Side-chain choices in a minibinder for an HxlR family regulator

Target, a DNA-binding HxlR family transcriptional regulator from Methanococcus maripaludis: MILKILSKKHVKEILKTIESHKSIYYGQLKKETGLNSGNLSKLLNELLDFGFITKEEVPTDTKIINVYYDLTEKGKEALKVYEIIDRLS

Starting minibinder, 87 residues: SNLSKAELLARISDKMIDEVNRQVSKAAKEPVKKMGKGKRDAAELHFILAVKVISYRTKVPEHLVRRKTKKRADAEIKKFLEDLAND

Predicted structure:
Amino acid sequence: MILKILSKKHVKEILKTIESHKSIYYGQLKKETGLNSGNLSKLLNELLDFGFITKEEVPTDTKIINVYYDLTEKGKEALKVYEIIDRLS
Amino acid sequence: SNLSKAELLARISDKMIDEVNRQVSKAAKEPVKKMGKGKRDAAELHFILAVKVISYRTKVPEHLVRRKTKKRADAEIKKFLEDLAND
């Protein structure tokens, strides 16, 4: 299951985008990946469930809650897996 | 292209399996050590990395690559685990 999740389309891009921003709000992540909200939300929930990312909810002045994502240590390990594949492929 | 299963599998030679598995052993040693993976997890990761690399190079679907390469990959994976244990 874990390596099946990492093989899904866009997961590498999502994890790399989160890494490059340290902590990225949902709207920016959606903009940079180009994914529709349904697709992105589904993948983010899977990554949360498997422990690759964390979620932080930050209130705003408007009572809207901004959601931010960051990598766990397991998420950083996943990026190392992609690096090995890229180097050898 | 609608290649047959036999034609796809013919793209994968024993030499390629051995070479890719040795390359994986070399490239994955330090990352796997830093991750603190146990023997089972390290073996599984090694196998899947080699399958993905072979699949990418040959355009053979991963499920066929796994079946073709499983037996031959075991020898290099065993050496990889022994090498990790001795470090």

The site combined the target's N-terminal residues with a helical stretch near its C-terminus. Helices 2 and 3 of the binder lay against the target's hydrophobic L3, I84, I85 and L88 and also reached its polar S7, E77 and S89. All structures and binding outcomes here were computed, and none was measured. Each mutant was built on the incumbent, the best design up to that point, and compared with it.

1. The first mutant combined K15→L, V24→T and Y56→R. K15 had no steady partner, V24 rested on target L88, and Y56 on target S89. With these mutations introduced, predicted affinity fell sharply. No reliable bound arrangement emerged. Placing a threonine hydroxyl against leucine may have been costly, but the three effects could not be separated.

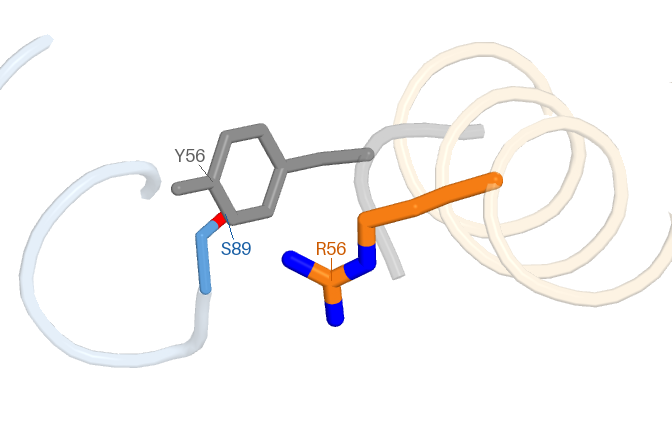
Y56→R overlaid on the incumbent's pose near target S89, with the old side chain gray, the new one orange and target residues blue. The close-ups each come from a single predicted structure, whose polar contacts are dashed; the text follows the consensus of the predictions, so the two can differ.

2. K34→Q removed the charge from a helix 2 residue that only grazed target K80. In the model, this appeared to leave the binder far worse at binding, with its placement uncertain. So slight a contact did not explain so large a loss.

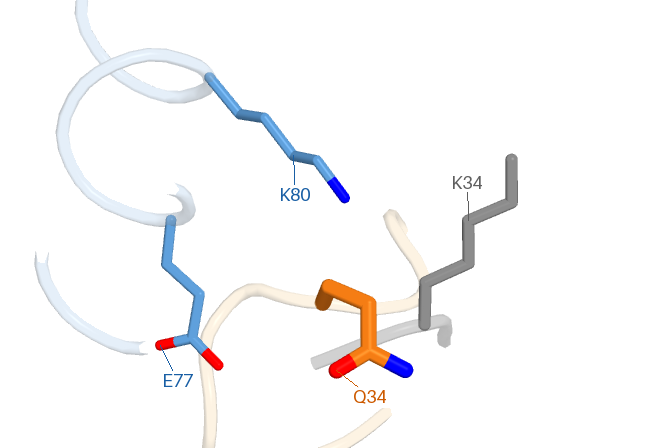
K34→Q overlaid on the incumbent's pose, with target E77 and K80.

3. L8→K and A10→K changed helix 1 residues without steady target contacts, while A27→Y changed a helix 2 residue that brushed target I84, R87 and L88. The computed verdict was probably a large loss in affinity. No dependable pose was found, perhaps because the tyrosine ring crowded the target helix or the lysines disturbed the binder's fold.

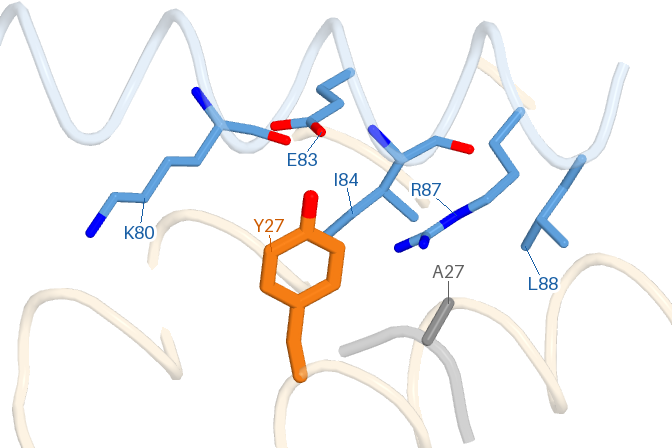
A27→Y overlaid on the incumbent's pose, with target I84, R87 and L88.

4. A27→D came with M35→Q and L45→V. A27 lay near target I84, M35 leaned on target E77, and L45 met target L3. For this mutant, predicted binding was greatly diminished, and the complex could not be modelled with confidence. Adding polar groups while shortening a leucine plausibly eroded hydrophobic packing.

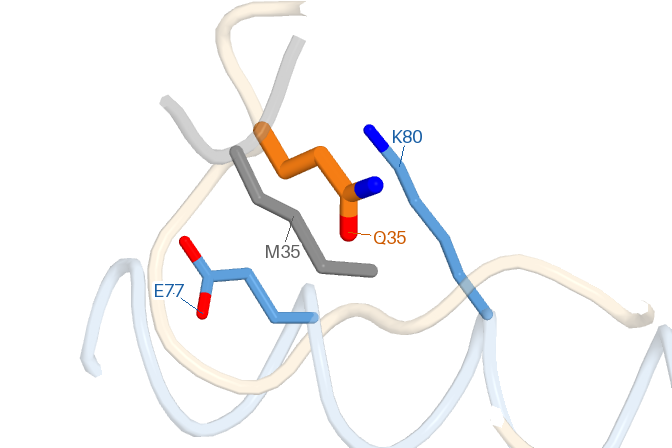
M35→Q overlaid on the incumbent's pose, with target E77 and K80.

5. A28→G, P31→V and R57→E came together. A28 skimmed target I84, P31 sat against it, and R57 hydrogen-bonded to the backbone of target L88. With these changes, modelled affinity dropped steeply and no convincing pose remained. Glutamate cannot donate arginine's hydrogen bond, and glycine tends to loosen helices, so either could have contributed.

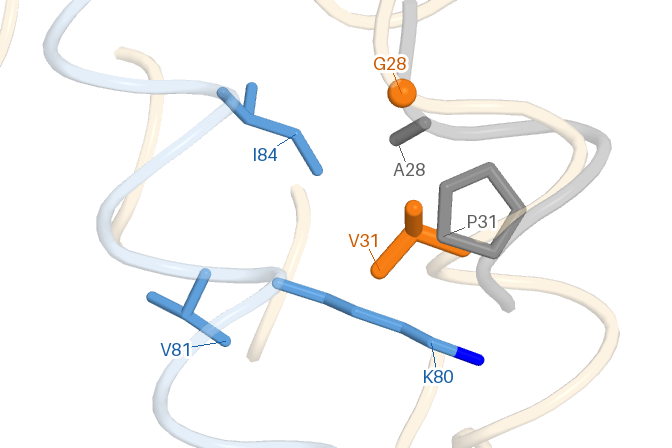
P31→V and A28→G overlaid on the incumbent's pose, with target K80, V81 and I84.

6. I48→A shortened a helix 3 side chain that lay against target L3. In the model, it appeared to leave the binder better at binding, and this mutant became the incumbent. Alanine still touched L3, while binder L45 gained target I2 and binder Y56 gained target I85. The smaller residue probably let the helix settle more snugly.

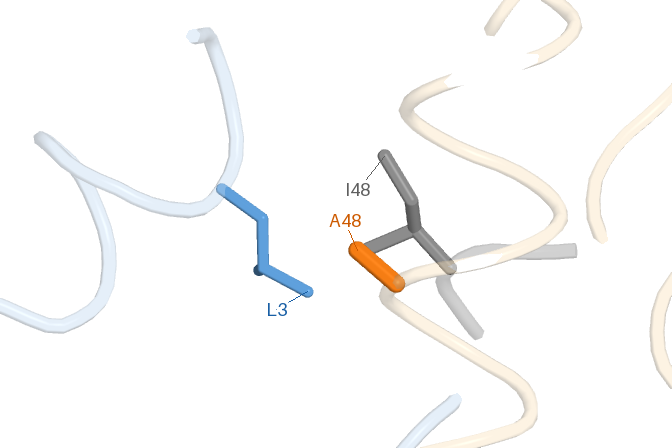
I48→A beside target L3.

7. A48→R put a long, charged side chain where alanine met target L3. The prediction read as a probable large loss in affinity. The binder had no trustworthy placement, suggesting that arginine fitted poorly against this leucine.

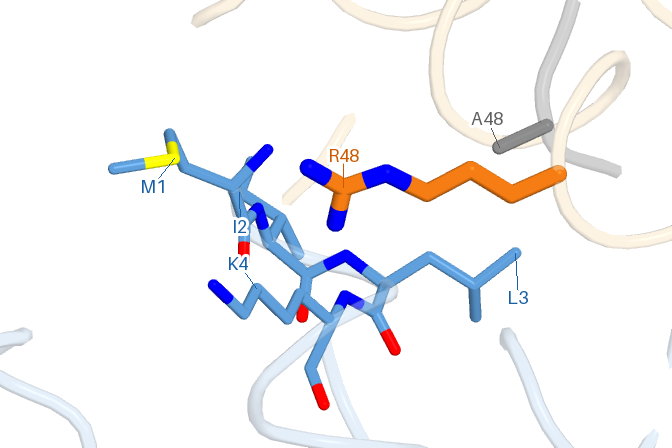
A48→R overlaid on the incumbent's pose, with target M1, I2, L3 and K4.

8. A48→S added only a hydroxyl at the same contact with target L3. Predicted binding was much diminished, again without a reliable pose. Burying an unpaired hydroxyl may have been costly, at least among the neighboring side chains of this incumbent.

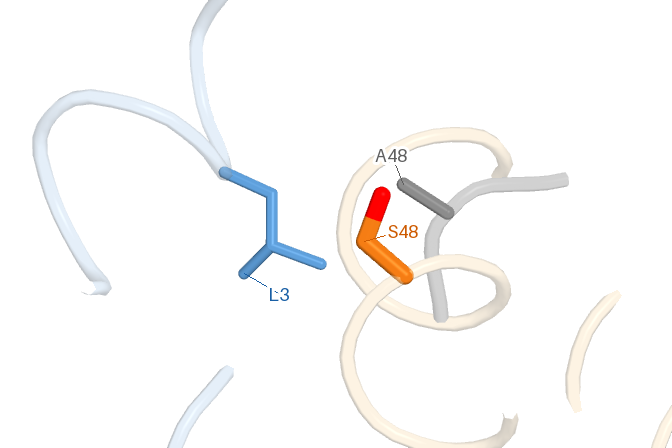
A48→S overlaid on the incumbent's pose, with target L3.

9. This mutant carried M35→E, K37→I and Y56→H. M35 had touched target E77 and A78, the loop residue K37 target I2, and Y56 target I85 and S89. With the three introduced, computed affinity fell heavily. E35 kept only E77, H56 kept only S89, and both I37 and binder L45 lost I2, although binder K52 hydrogen-bonded to target S7. Thinner packing and repulsion between the glutamates were likely causes.

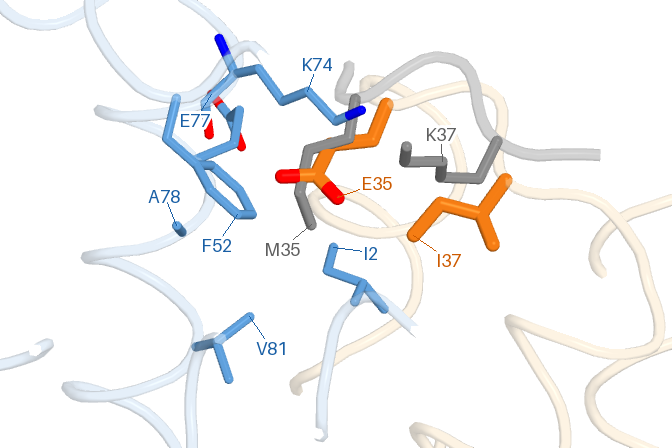
M35→E and K37→I, with target residues including I2, E77 and A78.

10. K37→L, L49→V and Y56→R were next. K37 had contacted target I2, L49 target L3 and I85, and Y56 target I85 and S89. The modelled binder appeared far better at binding and became the incumbent. L37 held I2, V49 held I85, and R56 kept both partners while adding a salt bridge to target D86. Binder L45 traded target I2 for V81, and binder K52 hydrogen-bonded to target S7. The salt bridge was an attractive explanation, but Y56→R was never tested alone and had also been part of mutant 1.

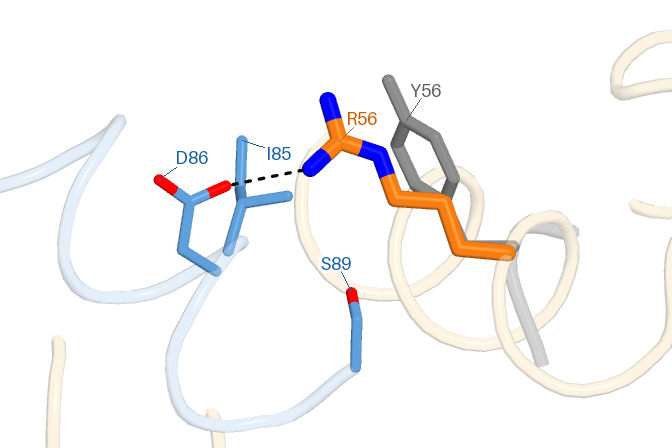
Y56→R with target I85, D86 and S89.

11. E44→L replaced a helix 3 glutamate that rested on target M1. The computed verdict was probably no real difference, so the incumbent stayed. L44 only grazed target L3. Binder D41 gained target I2, while L45 lost target L3 and K52 its bond to target S7. These shifts may have balanced out.

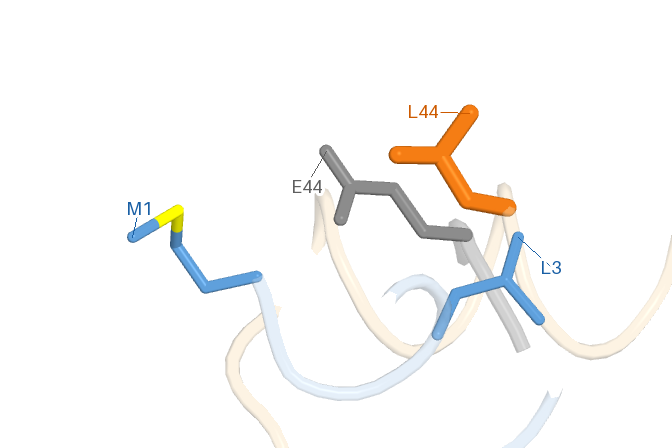
E44→L with target M1 and L3.

12. K52→S shortened a helix 3 lysine that lay across target L3 and I85 and hydrogen-bonded to target S7. Predicted binding was preserved, and the mutation was not carried forward. S52 touched only I85, binder D41 gained target I2, and binder E44 lost target M1. Lysine's reach apparently offered little net benefit here.

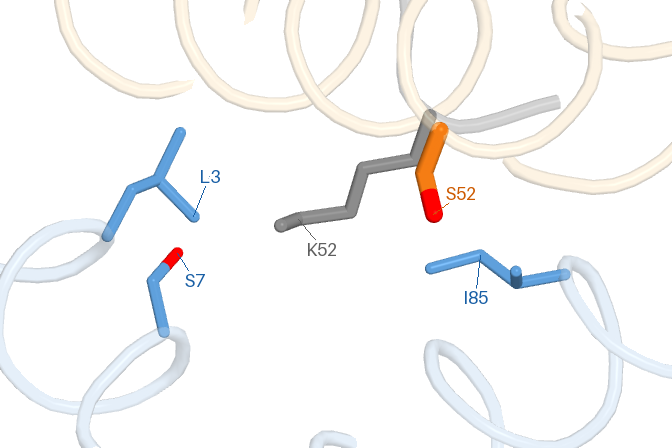
K52→S with target L3, S7 and I85.

13. M35→Q, D41→L and R56→D were combined. M35 had covered target K74, E77 and A78, D41 had brushed target I2, and R56 had engaged target I85, D86 and S89. With these mutations, predicted affinity plunged and no dependable pose survived. Aspartate probably turned attraction to D86 into repulsion, though losing methionine may also have mattered.

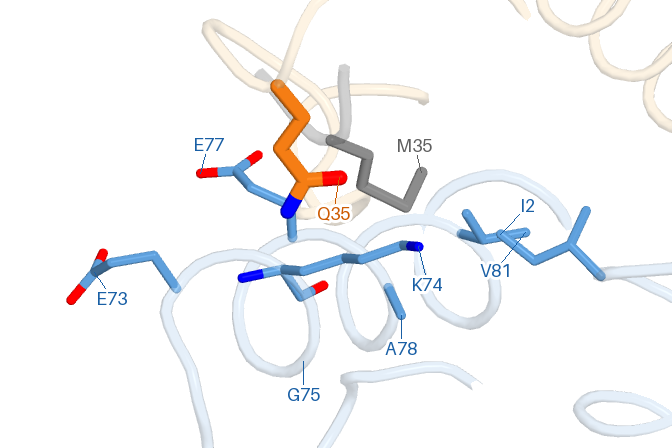
M35→Q overlaid on the incumbent's pose, with target residues including K74, E77 and A78.

14. A27→Q accompanied K34→A and L45→F. A27 had touched target I84, K34 target E77 near the like-charged K80, and L45 target L3 and V81. In the model, the binder appeared worse at binding. Q27 added target L88 and a hydrogen bond to target R87, A34 kept E77, and F45 kept only V81. Binder P31, E44 and V49 lost target K80, M1 and I85, respectively. The bulky ring may have pushed the surfaces apart, outweighing the local gains.

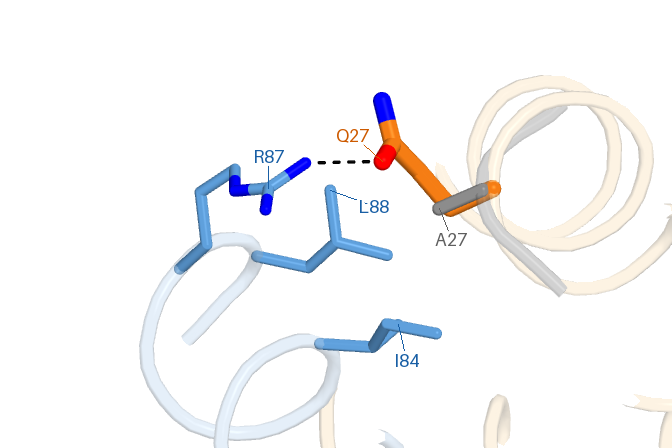
A27→Q with target I84, R87 and L88.

15. This mutant joined A27→V, A48→S and K52→R. A27 had met target I84, A48 target L3, and K52 target L3, S7 and I85. The prediction read as a probable gain in affinity, making this the incumbent. All three positions kept their partners, and V27 added target L88. Binder E44 hydrogen-bonded to the backbone of target M1, and binder L45 shifted from target L3 to I2. Valine's extra hydrophobic surface may have helped. Serine 48, damaging in mutant 8, was accommodated here, perhaps because its neighbors had changed.

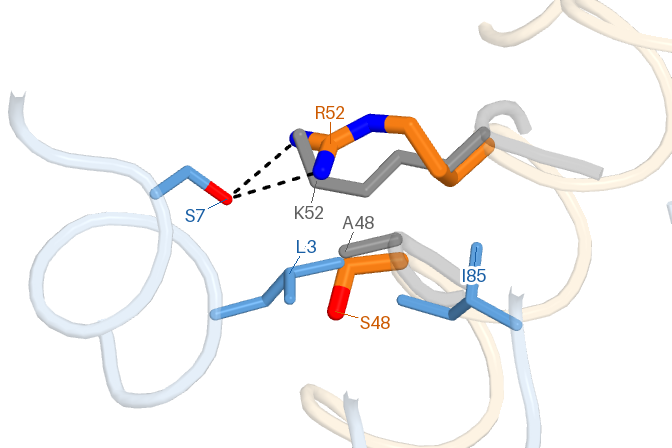
K52→R and A48→S with target L3, S7 and I85.

16. R52→S removed the arginine that spanned target L3 and I85 and bonded to target S7. Predicted binding was severely diminished. S52 retained only I85, binder P31 lost target K80, and binder L45 lost target I2 and V81. The contrast with mutant 12 suggested that a long side chain at 52 mattered more once V27 and S48 were present.

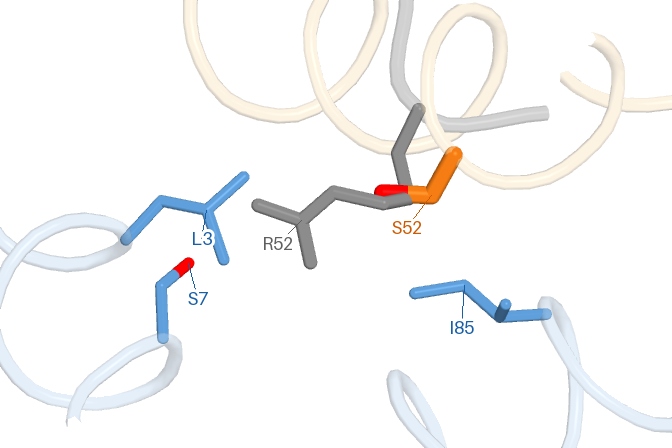
R52→S with target L3, S7 and I85.

17. P31→L replaced the helix 2 proline resting on target K80. With leucine introduced, computed affinity held steady, and the incumbent remained. L31 touched target E77 instead, binder M35 gained target I2, and binder L45 lost target V81, apparently an even exchange.

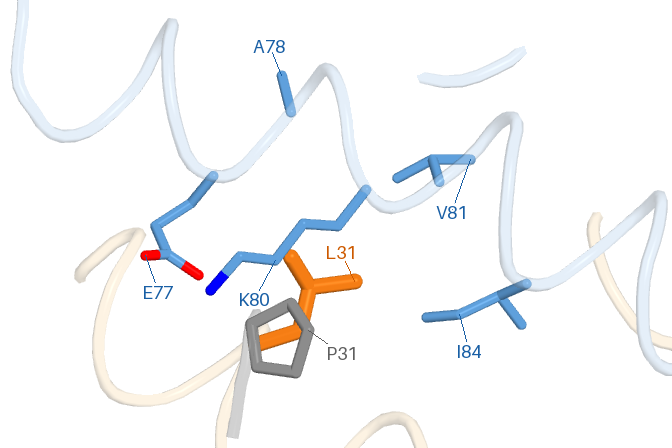
P31→L with target residues including E77, K80 and V81.

The best design overall was mutant 15, which had a confidently modelled interface and was predicted to bind far better than the start. It differed from the start by A27→V, K37→L, I48→S, L49→V, K52→R and Y56→R.

Final sequence: SNLSKAELLARISDKMIDEVNRQVSKVAKEPVKKMGLGKRDAAELHFSVAVRVISRRTKVPEHLVRRKTKKRADAEIKKFLEDLAND

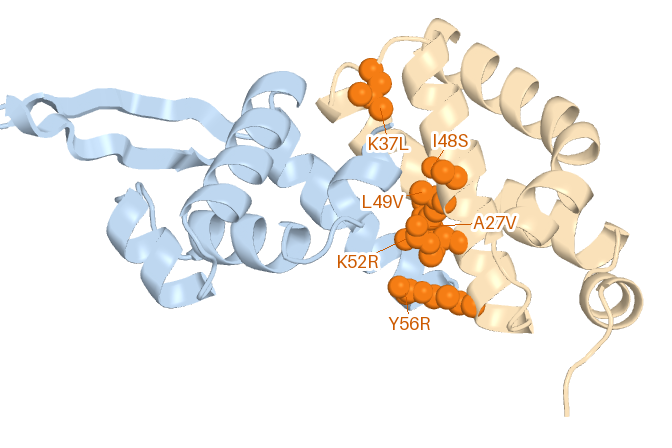
The final complex, with the target pale blue, the binder pale orange and side chains that differ from the start as orange spheres.

The predictions favored moderately sized hydrophobic side chains over the target's nonpolar surface: binder V27 on I84 and L88, L37 on I2, L45 on I2 and V81, V49 on I85, and V53 on L88. M35 lay along target K74, E77 and A78. Long basic residues combined packing with polar bonds, R52 to target S7, R56 to target D86, and R57 to the backbone of target L88. Position 48, facing target L3, did best when small, with serine acceptable only in the later setting. Positions 31 and 44 tolerated leucine.

The predictions argued against arginine at 48, glutamine at 34 in the starting design, and serine at 52 alongside V27 and S48. Acidic residues at 27, 35, 56 or 57, glutamine at 35, and aromatic rings at 27 or 45 also looked unfavorable, though each was seen only together with other mutations.